# Editing a minibinder against an SMI1/KNR4 family protein

A glutamate on a strand, just ahead of a loop bearing alanine and isoleucine, marks the site on this target, an SMI1/KNR4 family protein from Bacillota. All structures and binding outcomes below were estimated by computation, and none was measured.

Target sequence: MKDIIQTINNLENMRFIKPASIEQIIEAEKELGVNFADDYIKYVKKYGAISAKGIELTGVTTHERLSVVSITKKERNINPNIPANMYVIENTAIDSLITLQDETGKVYTITPNETPKLNCNSLSEYIEKSNF

Starting 88-residue minibinder: MRRVLRKLYEASRAFREDPFLVEYRDDGDYGVFIFVNRRGRTREVRVRKGTRLYRSLVRALAEEDPFKVRRILYRFGYSEVLDRFFYR

Each mutant was made from, and compared with, the best design so far. Edits were carried forward only where stated.

## K68L, I72M and Y74S

On binder helix 3, K68 packed against target A93, I72 against target A93 and I94, and Y74 against target K53. The mutant was predicted to bind far more weakly and had no reliable pose. Losing the tyrosine ring or the branched isoleucine may have loosened the packing.

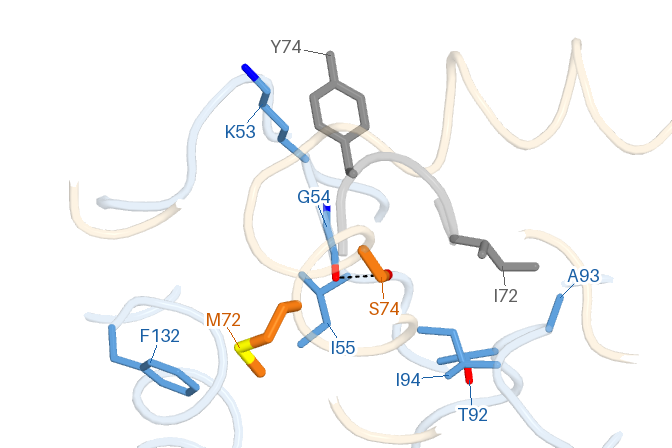
Y74S and I72M near target K53, A93 and I94, with old side chains gray, new ones orange and target residues blue. Each close-up shows one of several predicted models, with close polar atoms joined by dashes; the text counts only contacts that most of the models share.

## F67W and D83N

Binder F67, in helix 3, lay against target R65, while D83, in helix 4, formed a salt bridge with target K53. Computed binding went down sharply, and the binder could not be placed with confidence. Tryptophan may have been too bulky, or neutral asparagine a poor partner for the lysine.

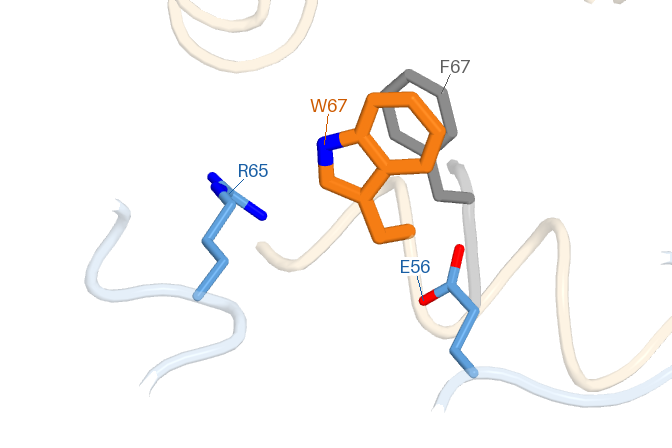
F67W beside target E56 and R65.

## R52K, R71Y and R75H

Binder R52, in helix 2, paired with target D95. In helix 3, R71 and R75 both formed salt bridges with target E90, packed around target G54 and hydrogen-bonded to the target backbone. The edits were expected to reduce affinity greatly. No dependable pose emerged, plausibly because neither tyrosine nor histidine offers arginine's reach and steady positive charge.

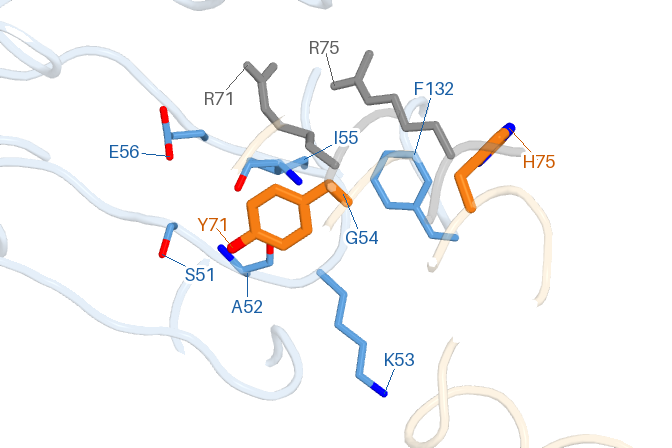
R75H and R71Y, overlaid on the earlier pose, near target G54, I55 and E56.

## A11L and E17Q

Binder A11, in helix 1, only grazed target R65, and E17, in the following loop, rested on target R15. This mutant was predicted to bind more tightly and became the best design so far, carrying both edits forward.

L11 packed on target R65 and L66, Q17 still lay against target R15, and binder R71 gained a hydrogen bond to the backbone of target T92. Leucine probably filled space that alanine had left open, although its effect was not separated from that of E17Q.

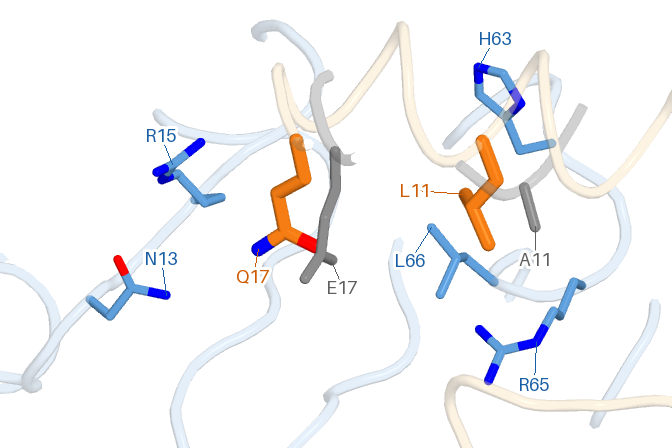
A11L and E17Q with target R15, R65 and L66.

## R16N and R43K

Binder R16, in a loop, made hydrogen bonds involving the backbone with target R15 and F16, whereas R43, in strand 3, had no lasting target contact. Predicted binding was much weaker, with the pose left uncertain. Asparagine can make the same backbone bonds, so the contacts did not readily explain the loss.

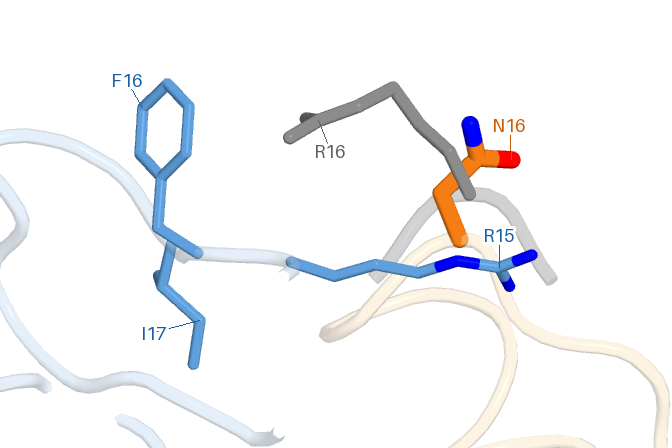
R16N next to target R15, F16 and I17.

## K7D, F67I and R75K

Binder K7, in helix 1, made no steady contact, and F67 now only brushed target E56 and R65. R75 paired with target E90, hydrogen-bonded to the backbone of target G54 and packed on target I94. The combination was predicted to impair binding severely and gave no trustworthy pose. Lysine kept the charge at position 75 but may have been unable to bridge these partners as arginine's broad tip did.

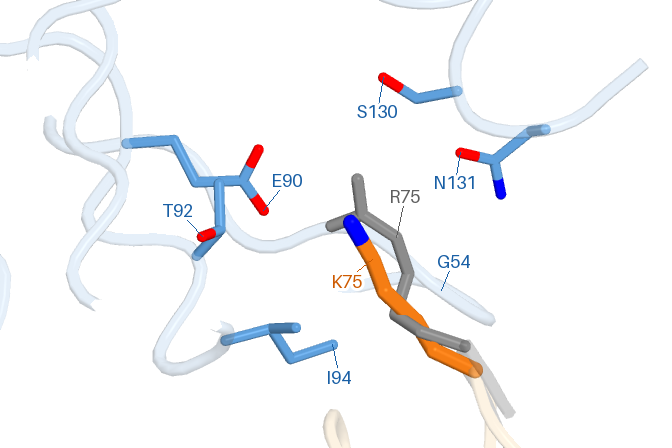
R75K among target G54, E90 and I94.

## R59S, R75K and D83E

Binder R59, in helix 2, lightly touched target S96, R75 bridged target G54 and E90, and D83 paired with target K53 close to the like-charged target E12. Computed binding fell steeply, and no settled arrangement was found. Lysine at 75 was again a suspect, though the longer glutamate at 83 could also have been repelled by target E12.

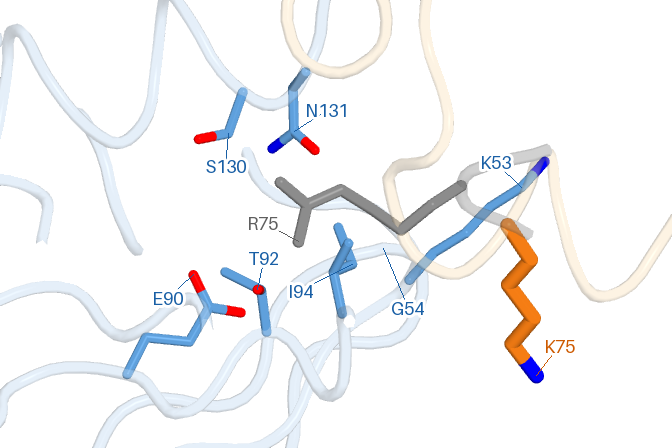
R75K with target K53, G54, E90 and I94.

## F15Y and I72L

Binder F15, in helix 1, packed among target R15, F16, I17, I50, S51 and L66 and made a backbone hydrogen bond to target R15. Binder I72 sat on target A93 and I94. The pair was expected to reduce affinity markedly, and the modelled placement was unreliable. A hydroxyl may have fitted badly in the largely nonpolar patch around position 15, or leucine may have had the wrong shape at 72.

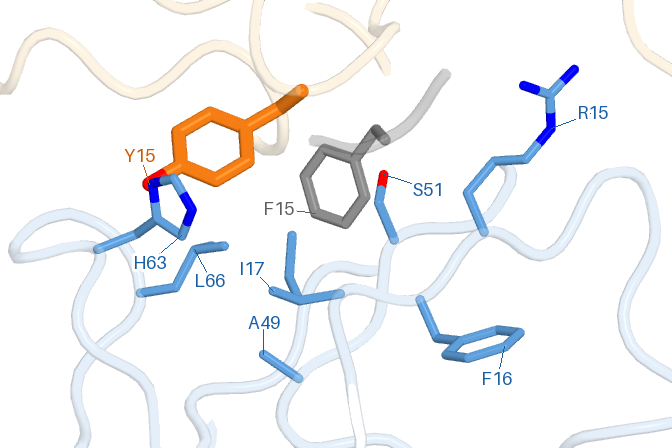
F15Y, superimposed on the earlier pose, near target I17, S51 and L66.

## K7I, R52Q and Y74F

Binder K7 had no persistent target partner, R52 formed a salt bridge with target D95, and Y74 covered target K53. Predicted binding was far weaker, without a credible pose. Since phenylalanine preserved the ring, the charge lost at 52 was the more obvious candidate, though it was not tested alone.

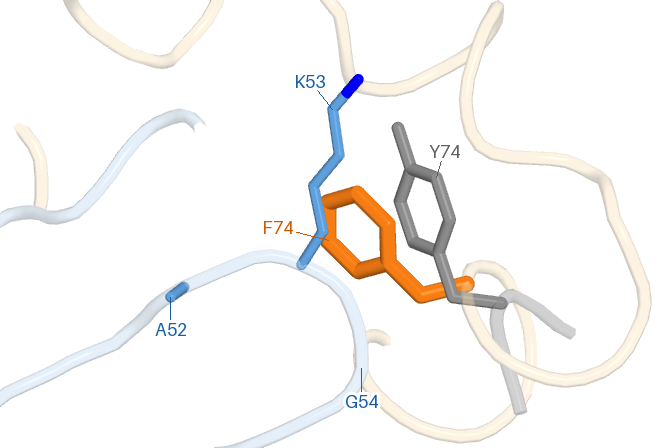
Y74F, laid onto the earlier pose, beside target K53 and G54.

## R59S and R75N

Binder R59 made only glancing contact with target S96, while R75 engaged target G54, E90 and I94. The mutant was predicted to bind much more weakly, and its position on the target was unresolved. Short, neutral asparagine could not have kept the salt bridge, which probably mattered more than the light contact at 59.

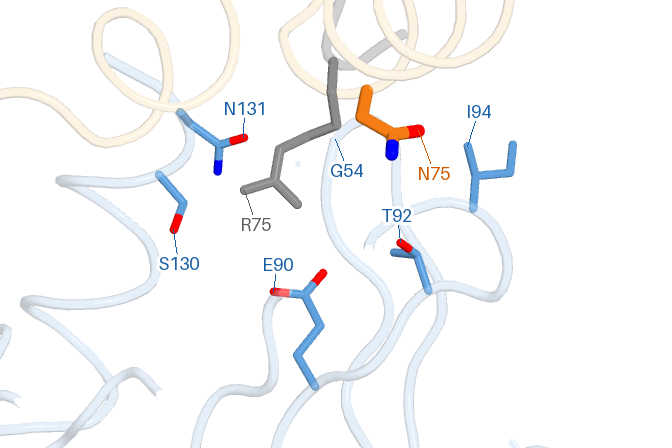
R75N facing target G54, E90 and I94.

## R52Q, D65L and R75P

Binder R52, D65 (in a loop) and R75 formed salt bridges with target D95, R65 and E90, respectively. These edits were predicted to impair binding greatly, leaving no convincing pose. Each removed a complementary charge, and proline may also have distorted helix 3.

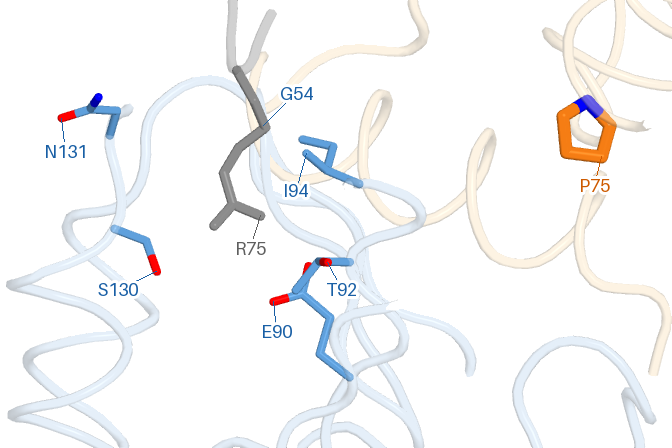
R75P, overlaid on the earlier pose, near target G54, E90 and I94.

## F15D and Y87I

Binder F15 occupied the patch around target I17, I50 and L66, and Y87, in the terminal loop, leaned on target N13. Computed binding dropped heavily, and no pose could be assigned with confidence. Aspartate probably gave up the ring's packing while bringing a charge into nonpolar surroundings.

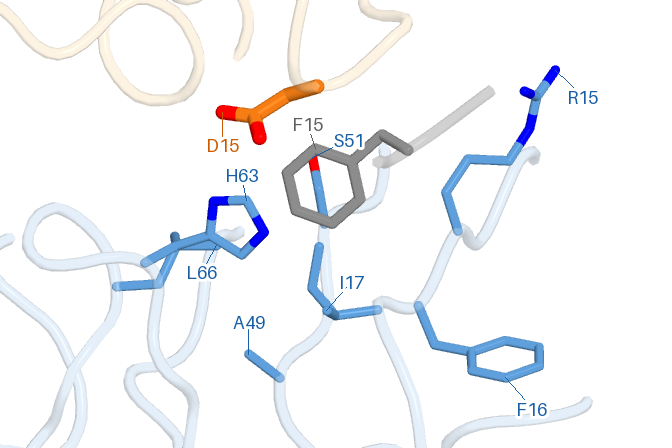
F15D, superimposed on the earlier pose, near target R15, I17 and L66.

## A14I, E23V and K68A

Binder A14, in helix 1, touched target H63, E23 in strand 1 had no steady contact, and K68 packed on target A93. The edits were expected to enhance affinity, and all were carried forward in the new best design so far.

I14 reached target I17 as well as H63, V23 stayed out of contact, and A68 only skimmed target R65. Binder R71 traded its salt bridge with target E90 for one with target E56, and R75 gained a hydrogen bond to target Y126. Binder F15 lost its packing on target F16, as did Q17 on target R15. The added nonpolar contact at 14 was a plausible cause, but the other edits may have contributed.

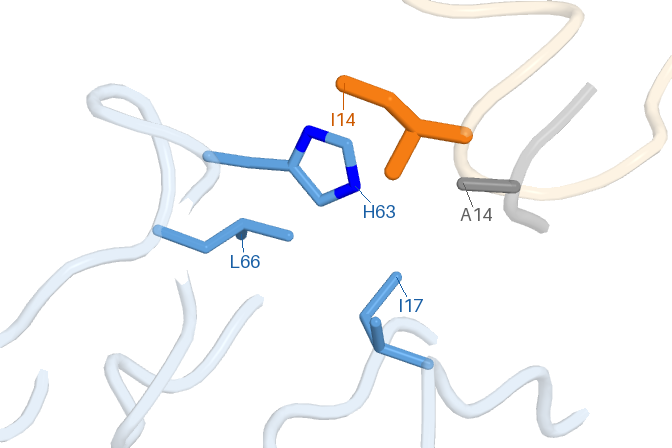
A14I alongside target I17, H63 and L66.

## R71F and Y87N

Binder R71 lay across target G54, I55 and E56, paired with E56 and hydrogen-bonded to the backbone of target N91 and T92, despite the like-charged target R65 nearby. Binder Y87 packed on target N13 and K53. Predicted binding weakened drastically, and the pose was indeterminate. Phenylalanine could supply none of arginine's polar bonds, and asparagine probably covered less surface than tyrosine.

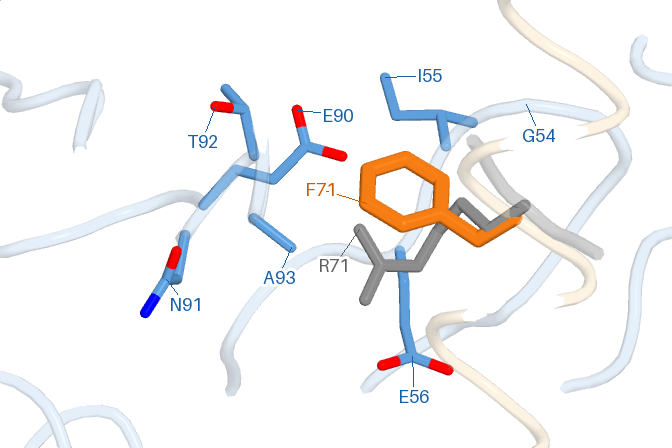
R71F near target E56, N91 and T92.

## R52N and I72V

Binder R52 both packed against and paired with target D95, and I72 rested on target A93 and I94. The mutant was predicted to bind far more weakly, with no well-defined pose. Both side chains became shorter, and the lost charge or thinner packing could have been responsible.

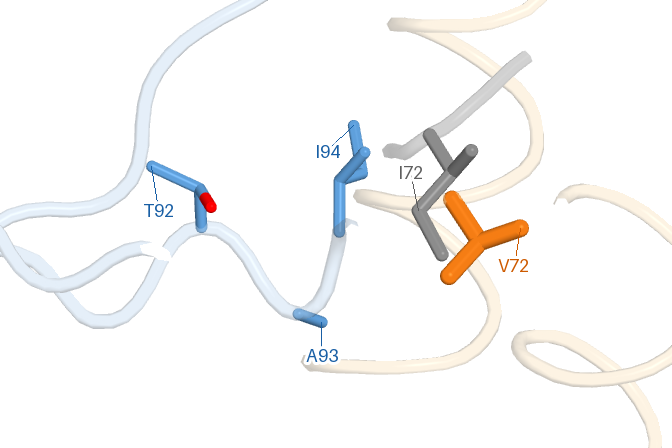
I72V opposite target T92, A93 and I94.

## R2E, L8I and S79G

Binder R2 and L8, in helix 1, and S79, in helix 4, had no steady contact with the target. Computed binding went down substantially. The new residues also stayed out of contact, but binder R75 lost its hydrogen bond to target Y126, and binder R16 came close to the like-charged target R15. The edited residues' contacts did not explain the result, although isoleucine and glycine may have unsettled their helices.

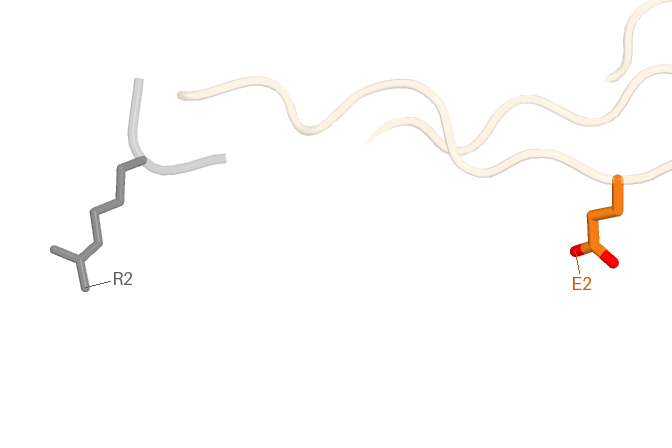
R2E, with the old binder laid onto the new pose and no target residue close enough to be drawn.

## L11F, F15L and D65T

Binder L11 packed on target R65, F15 filled the patch around target I17, I50 and L66, and D65 formed a salt bridge with target R65. The edits were predicted to impair binding considerably.

F11 spread over target E56, R65 and L66, but L15 lost target I50 and L66 and the backbone hydrogen bond to target R15. T65 packed on and hydrogen-bonded to target R65 without a salt bridge, and binder R75 no longer packed on target F132. The wider contact at 11 apparently did not offset these losses.

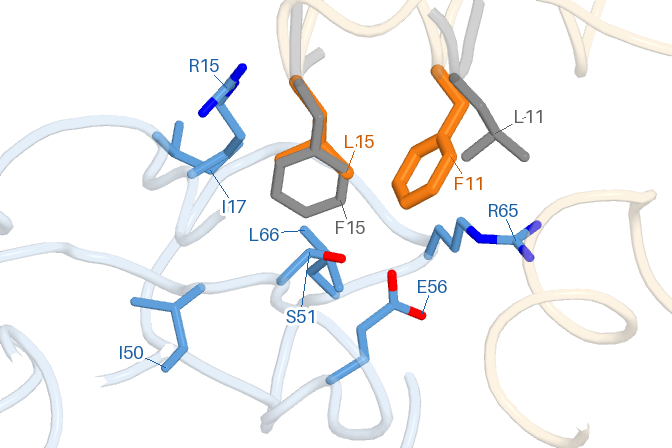
F15L and L11F with target I17, I50, R65 and L66.

## The best design

The best design overall carried A11L, A14I, E17Q, E23V and K68A. It was predicted to bind far more tightly than the starting design, with a confidently modelled interface.

Final sequence: MRRVLRKLYELSRIFRQDPFLVVYRDDGDYGVFIFVNRRGRTREVRVRKGTRLYRSLVRALAEEDPFAVRRILYRFGYSEVLDRFFYR

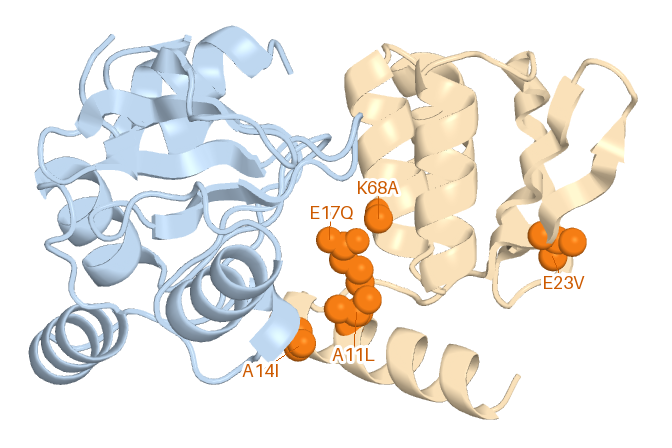
The final complex, with the target pale blue, the binder pale orange and side chains that differ from the start as orange spheres.

## What the predictions favored

Because edits always came in groups, these preferences were inferred rather than isolated. On binder helix 1, the predictions favored nonpolar bulk: leucine at 11 against target R65, isoleucine at 14 against target I17 and H63, and phenylalanine at 15 against target I17, I50 and L66.

On helix 3, they favored arginine at 71, for target E56 and the backbone of N91 and T92, and at 75, for target G54, E90, Y126 and S130. Binder I72 and F76 covered target I94, and Y74 lay on target K53. Around these, binder R52, D65 and D83 supplied opposite charges to target D95, R65 and K53.

The predictions argued against replacing those arginines, neutralizing the salt bridges or altering F15 and I72. Even conservative edits at these positions appeared only in mutants with much weaker predicted binding, and edits away from the interface were not reliably harmless.